Engineer: The target is a helix-turn-helix transcriptional regulator from Latilactobacillus sakei, possibly just one domain of it: MAQEFLVGSANLKKIFKQETGTSIMTYFKTIKMDTAKEWLAGHQKSITEVANQLGFSSSHHFSTAFKKSTGLSPTDYYKQLITIK

The starting binder is a nanobody, numbered sequentially along its chain: QVQLVESGGGLVQAGGSLRLSCAASGSISSILAMGWYRQAPGKQRELVAVIGKLGSTNYADSVEGRSTISSDNAKNTVYLQLSSLKPEDTAVYYCNAFRLPRGSLSRGDFYWGQGTQVTVSS

Structure prediction before any mutation:
């Protein structure tokens, strides 16, 4: 699901612009943060790997966006998933 | 096929608050995100807020700090709480959903509600 979204993102940007008349960037950023939650919950990717695979220029930029979108840093989010189980 | 029904719009004084609701029905399991857009007369439709299936949120700069998007997944409903309303927030507010069946982005579907009017008087 998430990887297929990343592969097709250029086509979706075109469709979204046609449908809304505006940029899809905030919409896509939100979906990317949900994808990050899934990948962190899977425990198979480091925070750095998640940031790179979602197309962020650095782990810092990813962490800032993730905290803004979810309320927690990626590290704190990962810790909560471990303690919840 | 997704149906979106908005409610909660109306007339409100500047500085007031409103809560908009959007109930989704139909083939909703493939919905990845829902959002609110608004369109003032003579202007382009603009994004207000987005919430993902897993609860991630983002807001347009014009409403950041004055709006909260949330969801009740049990009711398949998304809410937009607007506060500190200004006359420039007057617009038709549209609920939007993005569905991606079978993971093919070329077949992604956008669904729109009919819109609900928000009018903020000075």

Where do they meet?

Analyst: On a mostly helical surface of the target, running from Leu12 to Glu38 and including the region around Ser69. The binder uses its three CDR loops and some framework. All structures and outcomes here are computed predictions, not measurements.

Engineer: The binder's Gly55, in CDR2, grazes target Asp34 and Lys37. Could glycine 55 to alanine give a tighter hold?

Analyst: No, the predicted hold stays similar. Alanine brushes those residues and target Ser69, probably too lightly to matter. The start remains the running best.

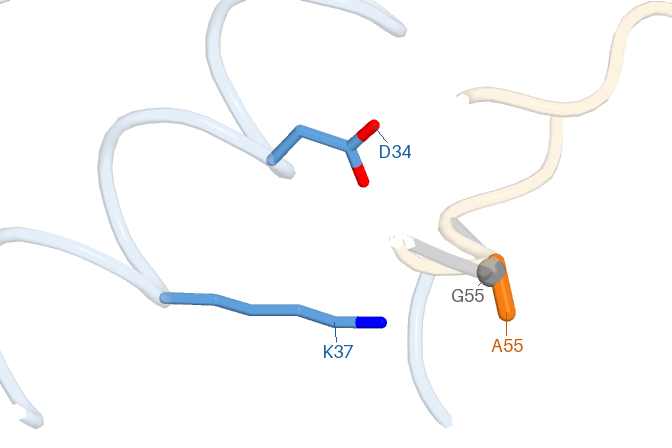
Glycine 55 to alanine near target Asp34 and Lys37, with the old side chain gray, the new one orange and target residues blue. These views use one predicted model apiece and draw its polar contacts as dashes; only those that persist from model to model count as bonds in the text.

Engineer: Gly52, also in CDR2, lies lightly against target Thr30 and Asp34. Would you expect glycine 52 to tyrosine to help engagement?

Analyst: No, it should hinder engagement severely. No reliable binding arrangement emerges, perhaps because there is no room for a ring so close to the helix.

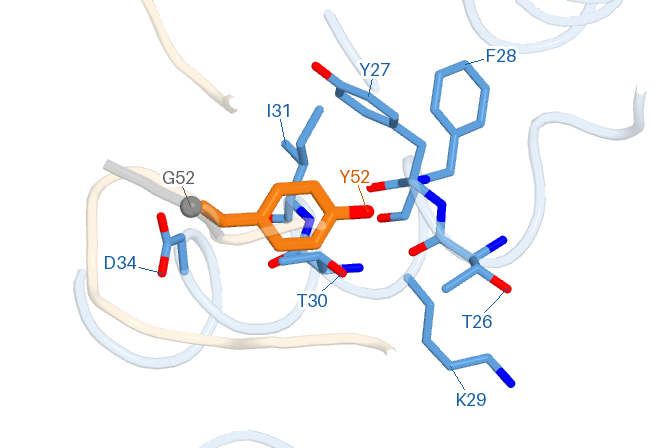
Glycine 52 to tyrosine, overlaid on the earlier pose, along target Thr26 to Ile31 and Asp34.

Engineer: CDR2's Leu54 rests against target Asp34, Lys37 and Glu38, its backbone hydrogen-bonding to the first two. Would binding be better or worse after leucine 54 to tyrosine?

Analyst: Worse, the prediction says. Tyrosine adds a hydrogen bond to Glu38 but stops packing against Lys37, and binder Thr57 loses its bond to target Ser69. The rigid ring may shift the loop.

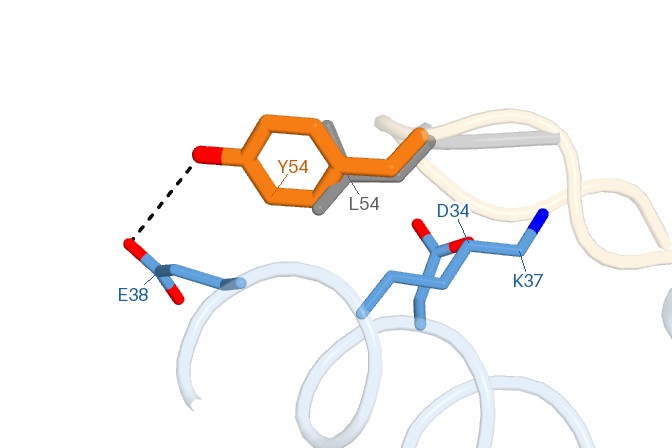
Leucine 54 to tyrosine beside target Asp34, Lys37 and Glu38.

Engineer: In CDR3, Gly103 just reaches target Glu4. Could glycine 103 to threonine tighten the hold?

Analyst: No, the predicted hold is far looser, with no dependable pose. So faint a contact doesn't explain that; the loop may need a backbone shape that glycine allows.

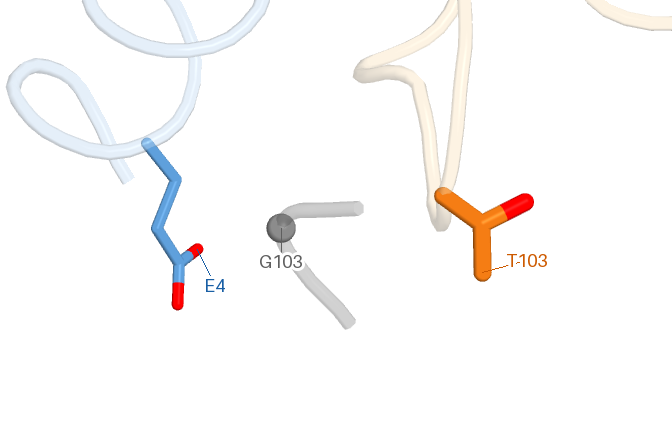
Glycine 103 to threonine, overlaid on the earlier pose, near target Glu4.

Engineer: Val50 of CDR2 sits against target Tyr27 and Thr30. Should valine 50 to leucine help engagement?

Analyst: No, predicted engagement seems unaffected. Leucine keeps Tyr27 and trades Thr30 for Thr26, while binder Asn58 loses its hydrogen bond to Thr30. Gains and losses apparently balance.

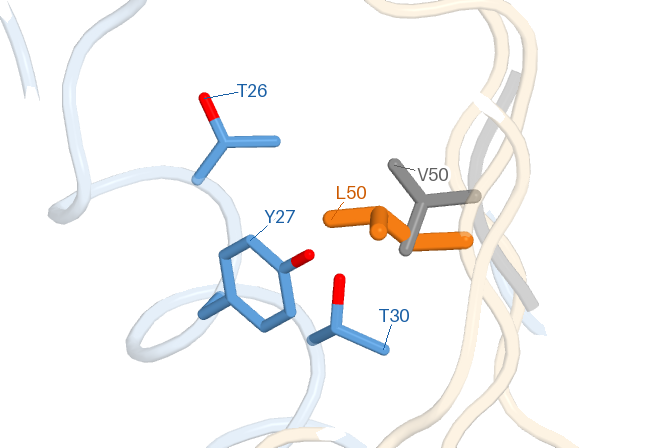
Valine 50 to leucine beside target Thr26, Tyr27 and Thr30.

Engineer: CDR2's Thr57 hydrogen-bonds through its backbone to target Ser69. Is binding better or worse after threonine 57 to leucine?

Analyst: Neither, it should be similar. Leucine keeps that bond and adds one between the backbones, but its side chain finds no packing, which may be why little changes.

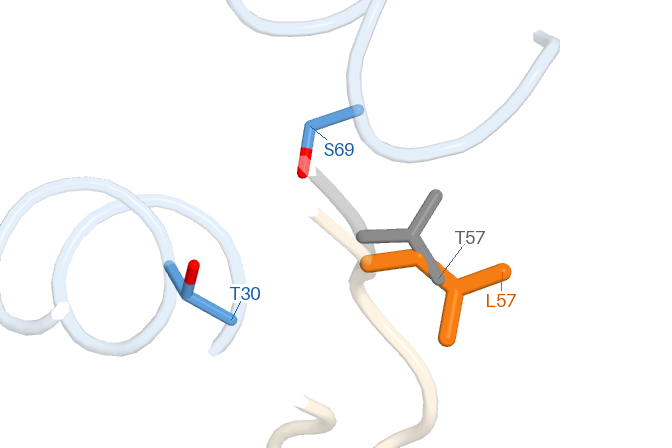
Threonine 57 to leucine near target Thr30 and Ser69.

Engineer: Asn96, at the base of CDR3, hydrogen-bonds to target Tyr27. Could asparagine 96 to glycine give a tighter hold?

Analyst: No, a far looser one is expected, and the binder has no trustworthy placement. Glycine removes Tyr27's polar partner and may leave a cavity or a floppier loop.

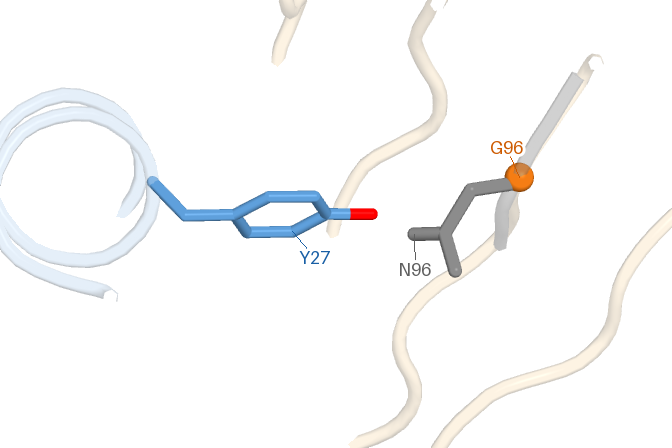
Asparagine 96 to glycine, overlaid on the earlier pose, beside target Tyr27.

Engineer: Gly55 again, with its light touch on target Asp34 and Lys37. Would you expect glycine 55 to arginine to help?

Analyst: No, modelled engagement hardly changes. Arginine could pair with an aspartate, but only skims target Asp34, Lys37 and Ser69. It probably points toward solvent.

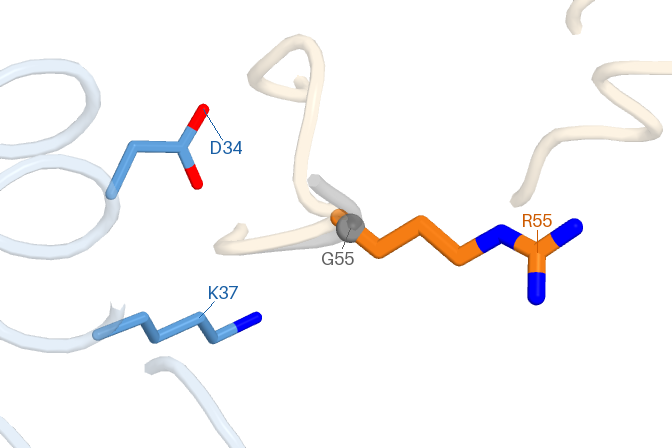
Glycine 55 to arginine near target Asp34 and Lys37.

Engineer: With Val50 still against target Tyr27 and Thr30, would binding be better or worse after valine 50 to methionine?

Analyst: Far worse, by prediction, with no convincing pose. Leucine is tolerated, so greasiness alone seems insufficient; methionine's longer reach may not fit.

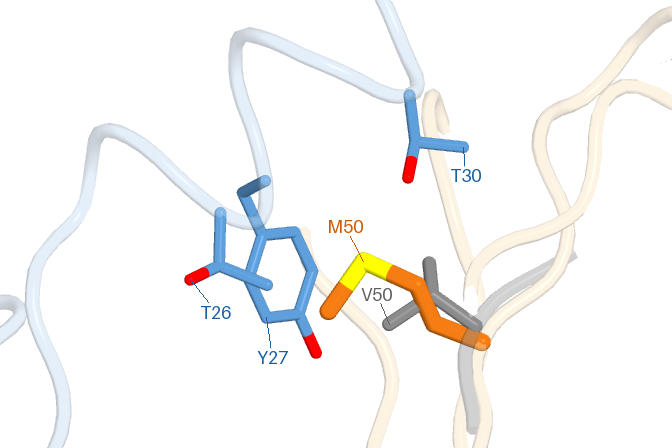
Valine 50 to methionine beside target Thr26, Tyr27 and Thr30.

Engineer: Leu54 still lies against target Asp34, Lys37 and Glu38. Could leucine 54 to methionine tighten the hold?

Analyst: No, the computed hold is about the same. Methionine keeps the backbone bonds and packs against Asp34 and Lys37, so a flexible chain seems acceptable. Binder Thr57 loses its Ser69 bond here too, so that loss alone cannot explain tyrosine's result.

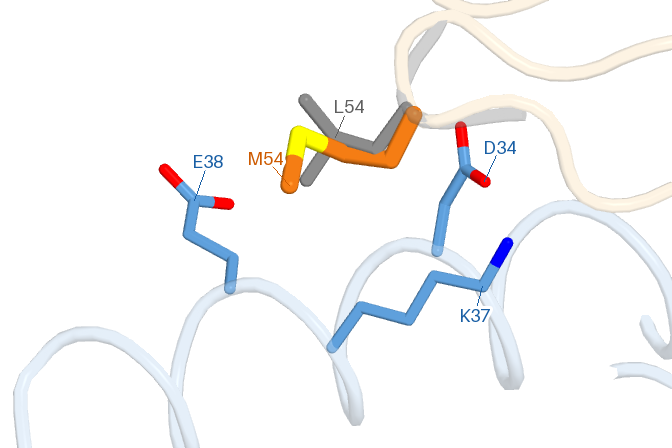
Leucine 54 to methionine beside target Asp34, Lys37 and Glu38.

Engineer: Ser56 in CDR2 touches target Met33 and hydrogen-bonds to Asp34's side chain and backbone. Should serine 56 to histidine help engagement?

Analyst: No, it should hinder it greatly, leaving no credible pose. A small hydroxyl suits this close polar contact, and a ring probably cannot fit or reproduce the bonds.

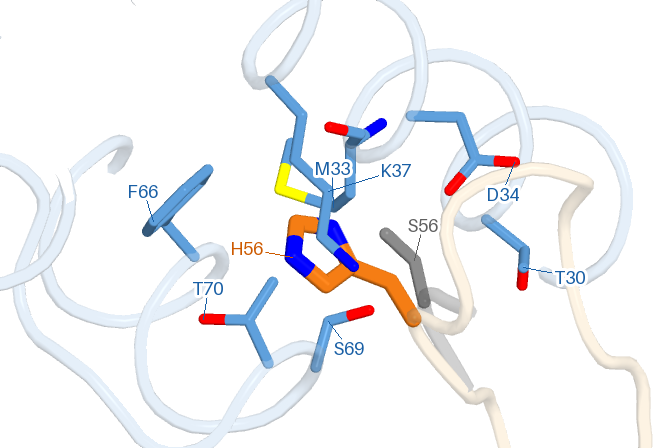
Serine 56 to histidine, overlaid on the earlier pose, among target Met33, Asp34, Lys37 and Ser69.

Engineer: CDR3's Arg102 only brushes target Glu4. Is binding better or worse after arginine 102 to lysine?

Analyst: Neither, it should be similar. Lysine keeps the charge and makes no lasting target contact, suggesting a peripheral position. The start is still the running best.

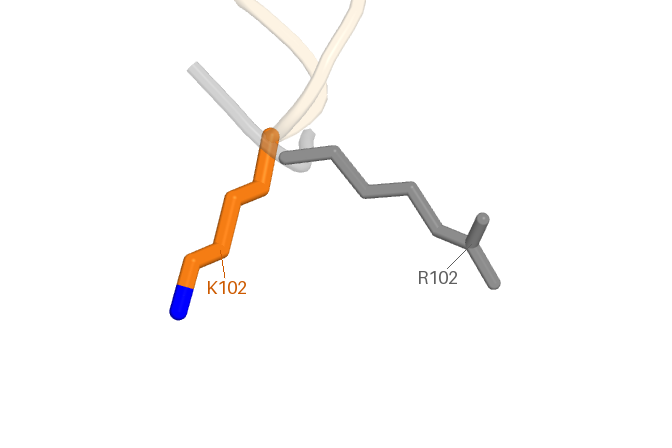
Arginine 102 to lysine, with no target residue close enough to draw.

Engineer: Leu32, in CDR1, grazes target Ile31 and Asp34. Could leucine 32 to lysine give a tighter hold?

Analyst: Yes, a tighter hold is predicted, and this design becomes the running best. Lysine packs against Ile31, binder Phe98 gains target Ile24 and Phe28, and binder Val50 gains target Thr26. No salt bridge appears, so lysine's hydrocarbon stem and better seating nearby are plausible reasons.

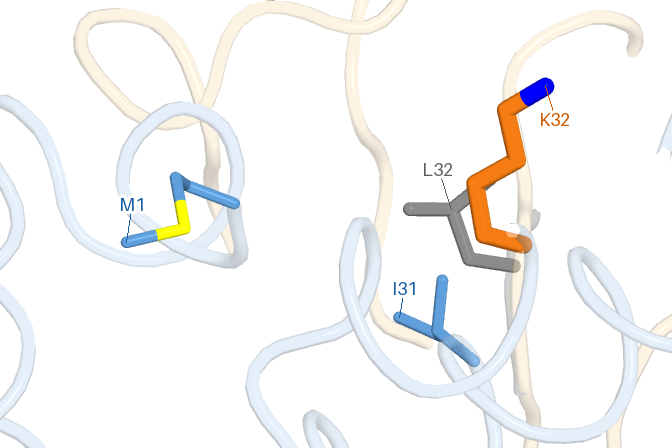
Leucine 32 to lysine near target Met1 and Ile31.

Engineer: With Lys32 carried forward, Leu54 packs against target Asp34 and Glu38 and keeps its backbone bonds. Would you expect leucine 54 to tyrosine to help now?

Analyst: No, it should hinder engagement again. Tyrosine bonds to Glu38 and this time packs against target Lys37, but binder Thr57 loses its backbone-to-backbone bond with target Ser69. The contacts don't settle the cause; the ring may sit awkwardly.

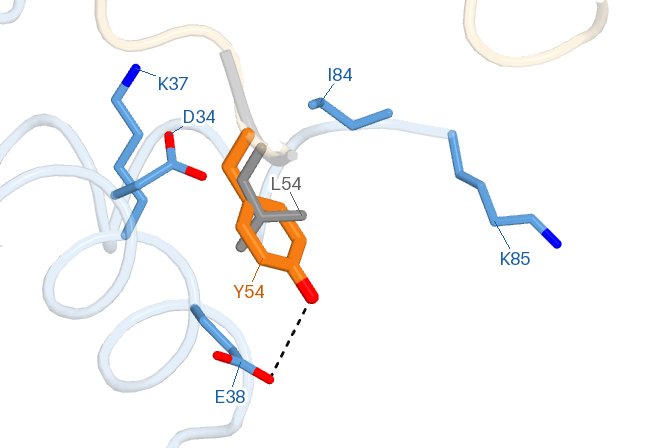
Leucine 54 to tyrosine near target Asp34, Lys37, Glu38, Ile84 and Lys85.

Engineer: Gly108 in CDR3 scarcely meets target Leu12. Would binding be better or worse after glycine 108 to tyrosine?

Analyst: Neither, the prediction is similar, so glycine stays. The ring packs against target Phe5, Leu12 and Phe16, but binder Gly35 loses a backbone bond to target Tyr27, and binder Tyr37 leaves Phe16. Those losses may offset the added hydrophobic contact.

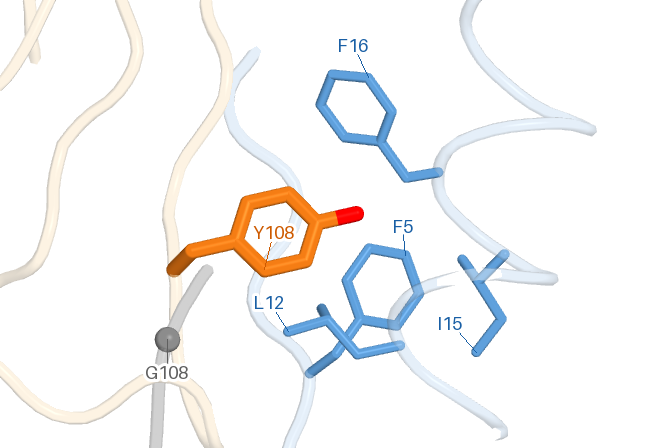
Glycine 108 to tyrosine among target Phe5, Leu12, Ile15 and Phe16.

Engineer: This design combines leucine 54 to arginine, glycine 108 to tyrosine and phenylalanine 110 to leucine. Leu54 and Gly108 sit as before, and CDR3's Phe110 covers target Leu12, Ile15, Phe16 and Glu19. Could these tighten the hold?

Analyst: Yes, the modelled hold is tighter, and all three join the running best. Arg54 keeps leucine's contacts, with a charge that may suit acidic Asp34 and Glu38. Tyr108 packs against Leu12, Ile15 and Phe16 and hydrogen-bonds to Glu19 and Phe16's backbone. Leu110 retains just Phe16 and Glu19, perhaps making room for the tyrosine. No single mutation can take the credit, and Tyr108 alone brings no predicted gain.

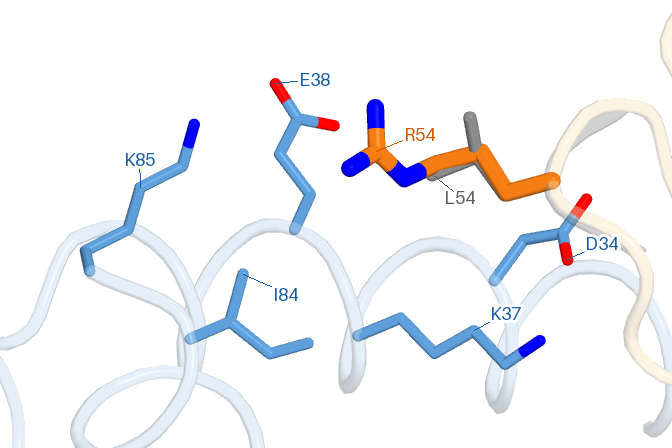
Leucine 54 to arginine near target Asp34, Lys37, Glu38, Ile84 and Lys85.

Engineer: In this running best, Gly55's backbone bonds to target Asp34, Asn96 bonds to target Tyr27, and CDR3's Leu105 touches target Leu6. Should glycine 55 to asparagine, asparagine 96 to glutamine and leucine 105 to asparagine together help engagement?

Analyst: No, they should hinder it. Gln96 still bonds to Tyr27 and also packs against it, but Asn55 loses the backbone bond and Asn105 merely skims the target. Binder Tyr108 also loses its bond to target Glu19. These losses probably add up, though the blame cannot be assigned to one mutation.

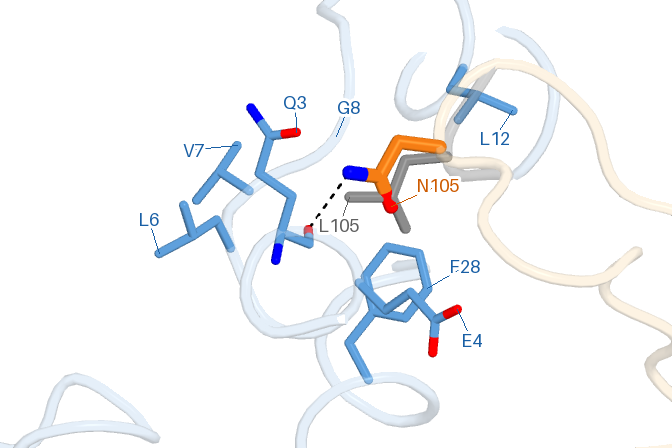
Leucine 105 to asparagine near target Glu4, Leu6, Gly8 and Leu12.

Engineer: Thr57 is hydrogen-bonded to target Ser69, backbone to backbone included. Would binding be better or worse after threonine 57 to tryptophan?

Analyst: Better, according to the prediction, making this the running best. Tryptophan keeps the backbone bonds, lies across target Ser69, Thr70 and Gly71, and hydrogen-bonds to the backbone of target Lys68. Its broad ring and NH group likely supply what leucine lacks here.

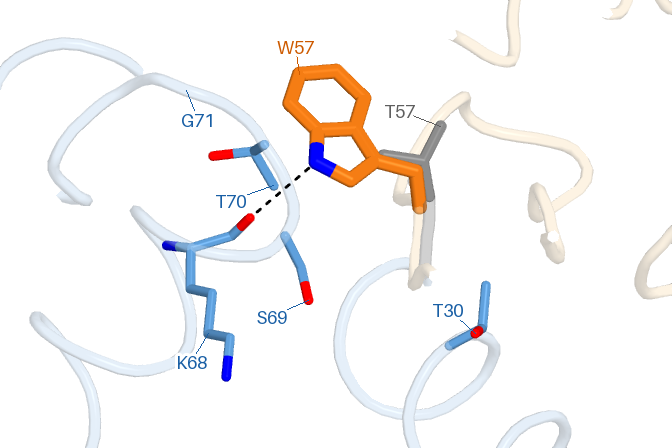
Threonine 57 to tryptophan beside target Thr30 and Lys68 to Gly71.

Engineer: In CDR2, Val50 touches target Thr26, Tyr27 and Thr30. Lys53 and Arg54 bond through their backbones to target Asp34, with Arg54 also reaching Lys37 and Glu38. Could valine 50 to tyrosine, lysine 53 to histidine and arginine 54 to asparagine tighten the hold?

Analyst: No, the predicted hold is far looser. The backbone bonds survive, but Tyr50 packs only against Tyr27, Asn54 no longer reaches Glu38, and binder Tyr108 loses its bond to target Glu19. Crowding at 50 and less positive charge near the acids are both possible causes, and this design cannot separate them.

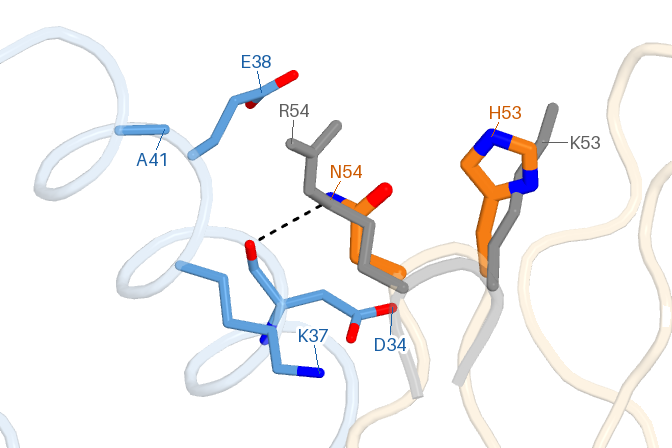
Arginine 54 to asparagine and lysine 53 to histidine near target Asp34, Lys37, Glu38 and Ala41.

Engineer: Which design is best overall?

Analyst: The one carrying Lys32, Arg54, Trp57, Tyr108 and Leu110. It is predicted to bind far better than the start, with a confidently modelled interface: QVQLVESGGGLVQAGGSLRLSCAASGSISSIKAMGWYRQAPGKQRELVAVIGKRGSWNYADSVEGRSTISSDNAKNTVYLQLSSLKPEDTAVYYCNAFRLPRGSLSRYDLYWGQGTQVTVSS

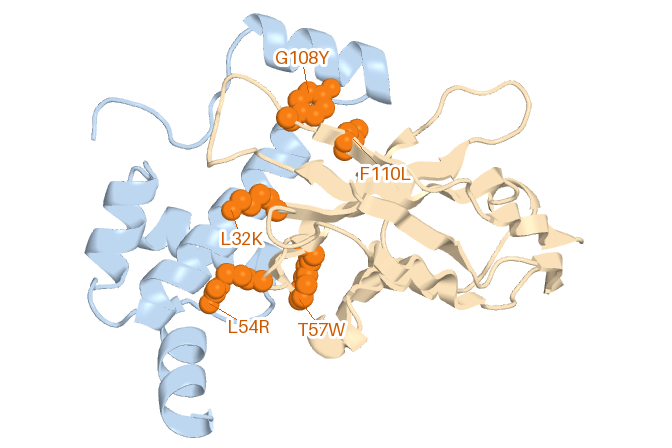
The whole final complex, with the target pale blue, the binder pale orange and side chains that differ from the start as orange spheres.

Engineer: So what does this target want from a binder?

Analyst: The predictions favor covering its hydrophobic patch, from Leu12 and Phe16 to Tyr27 and Ile31, with binder Phe98, Tyr108 and Leu110, plus Lys32 against Ile31. Target Tyr27 also wants a hydrogen-bond partner, supplied by binder Asn96, and a compact aliphatic neighbor such as binder Val50.

Around target Asp34, they favor close CDR2 backbone bonds, glycine at binder position 52 and a small hydroxyl at 56. A flexible, nonaromatic chain suits 54, although arginine's benefit, like that of Tyr108 and Leu110, appears only in combination. A broad tryptophan at binder position 57 suits target Lys68 to Gly71.

On the binder, they argue against rings at 52, 54 and 56, methionine at 50, glycine at 96 and threonine in place of Gly103. The single mutations at 55 and 102 offer little, and added contacts alone do not guarantee better predicted binding.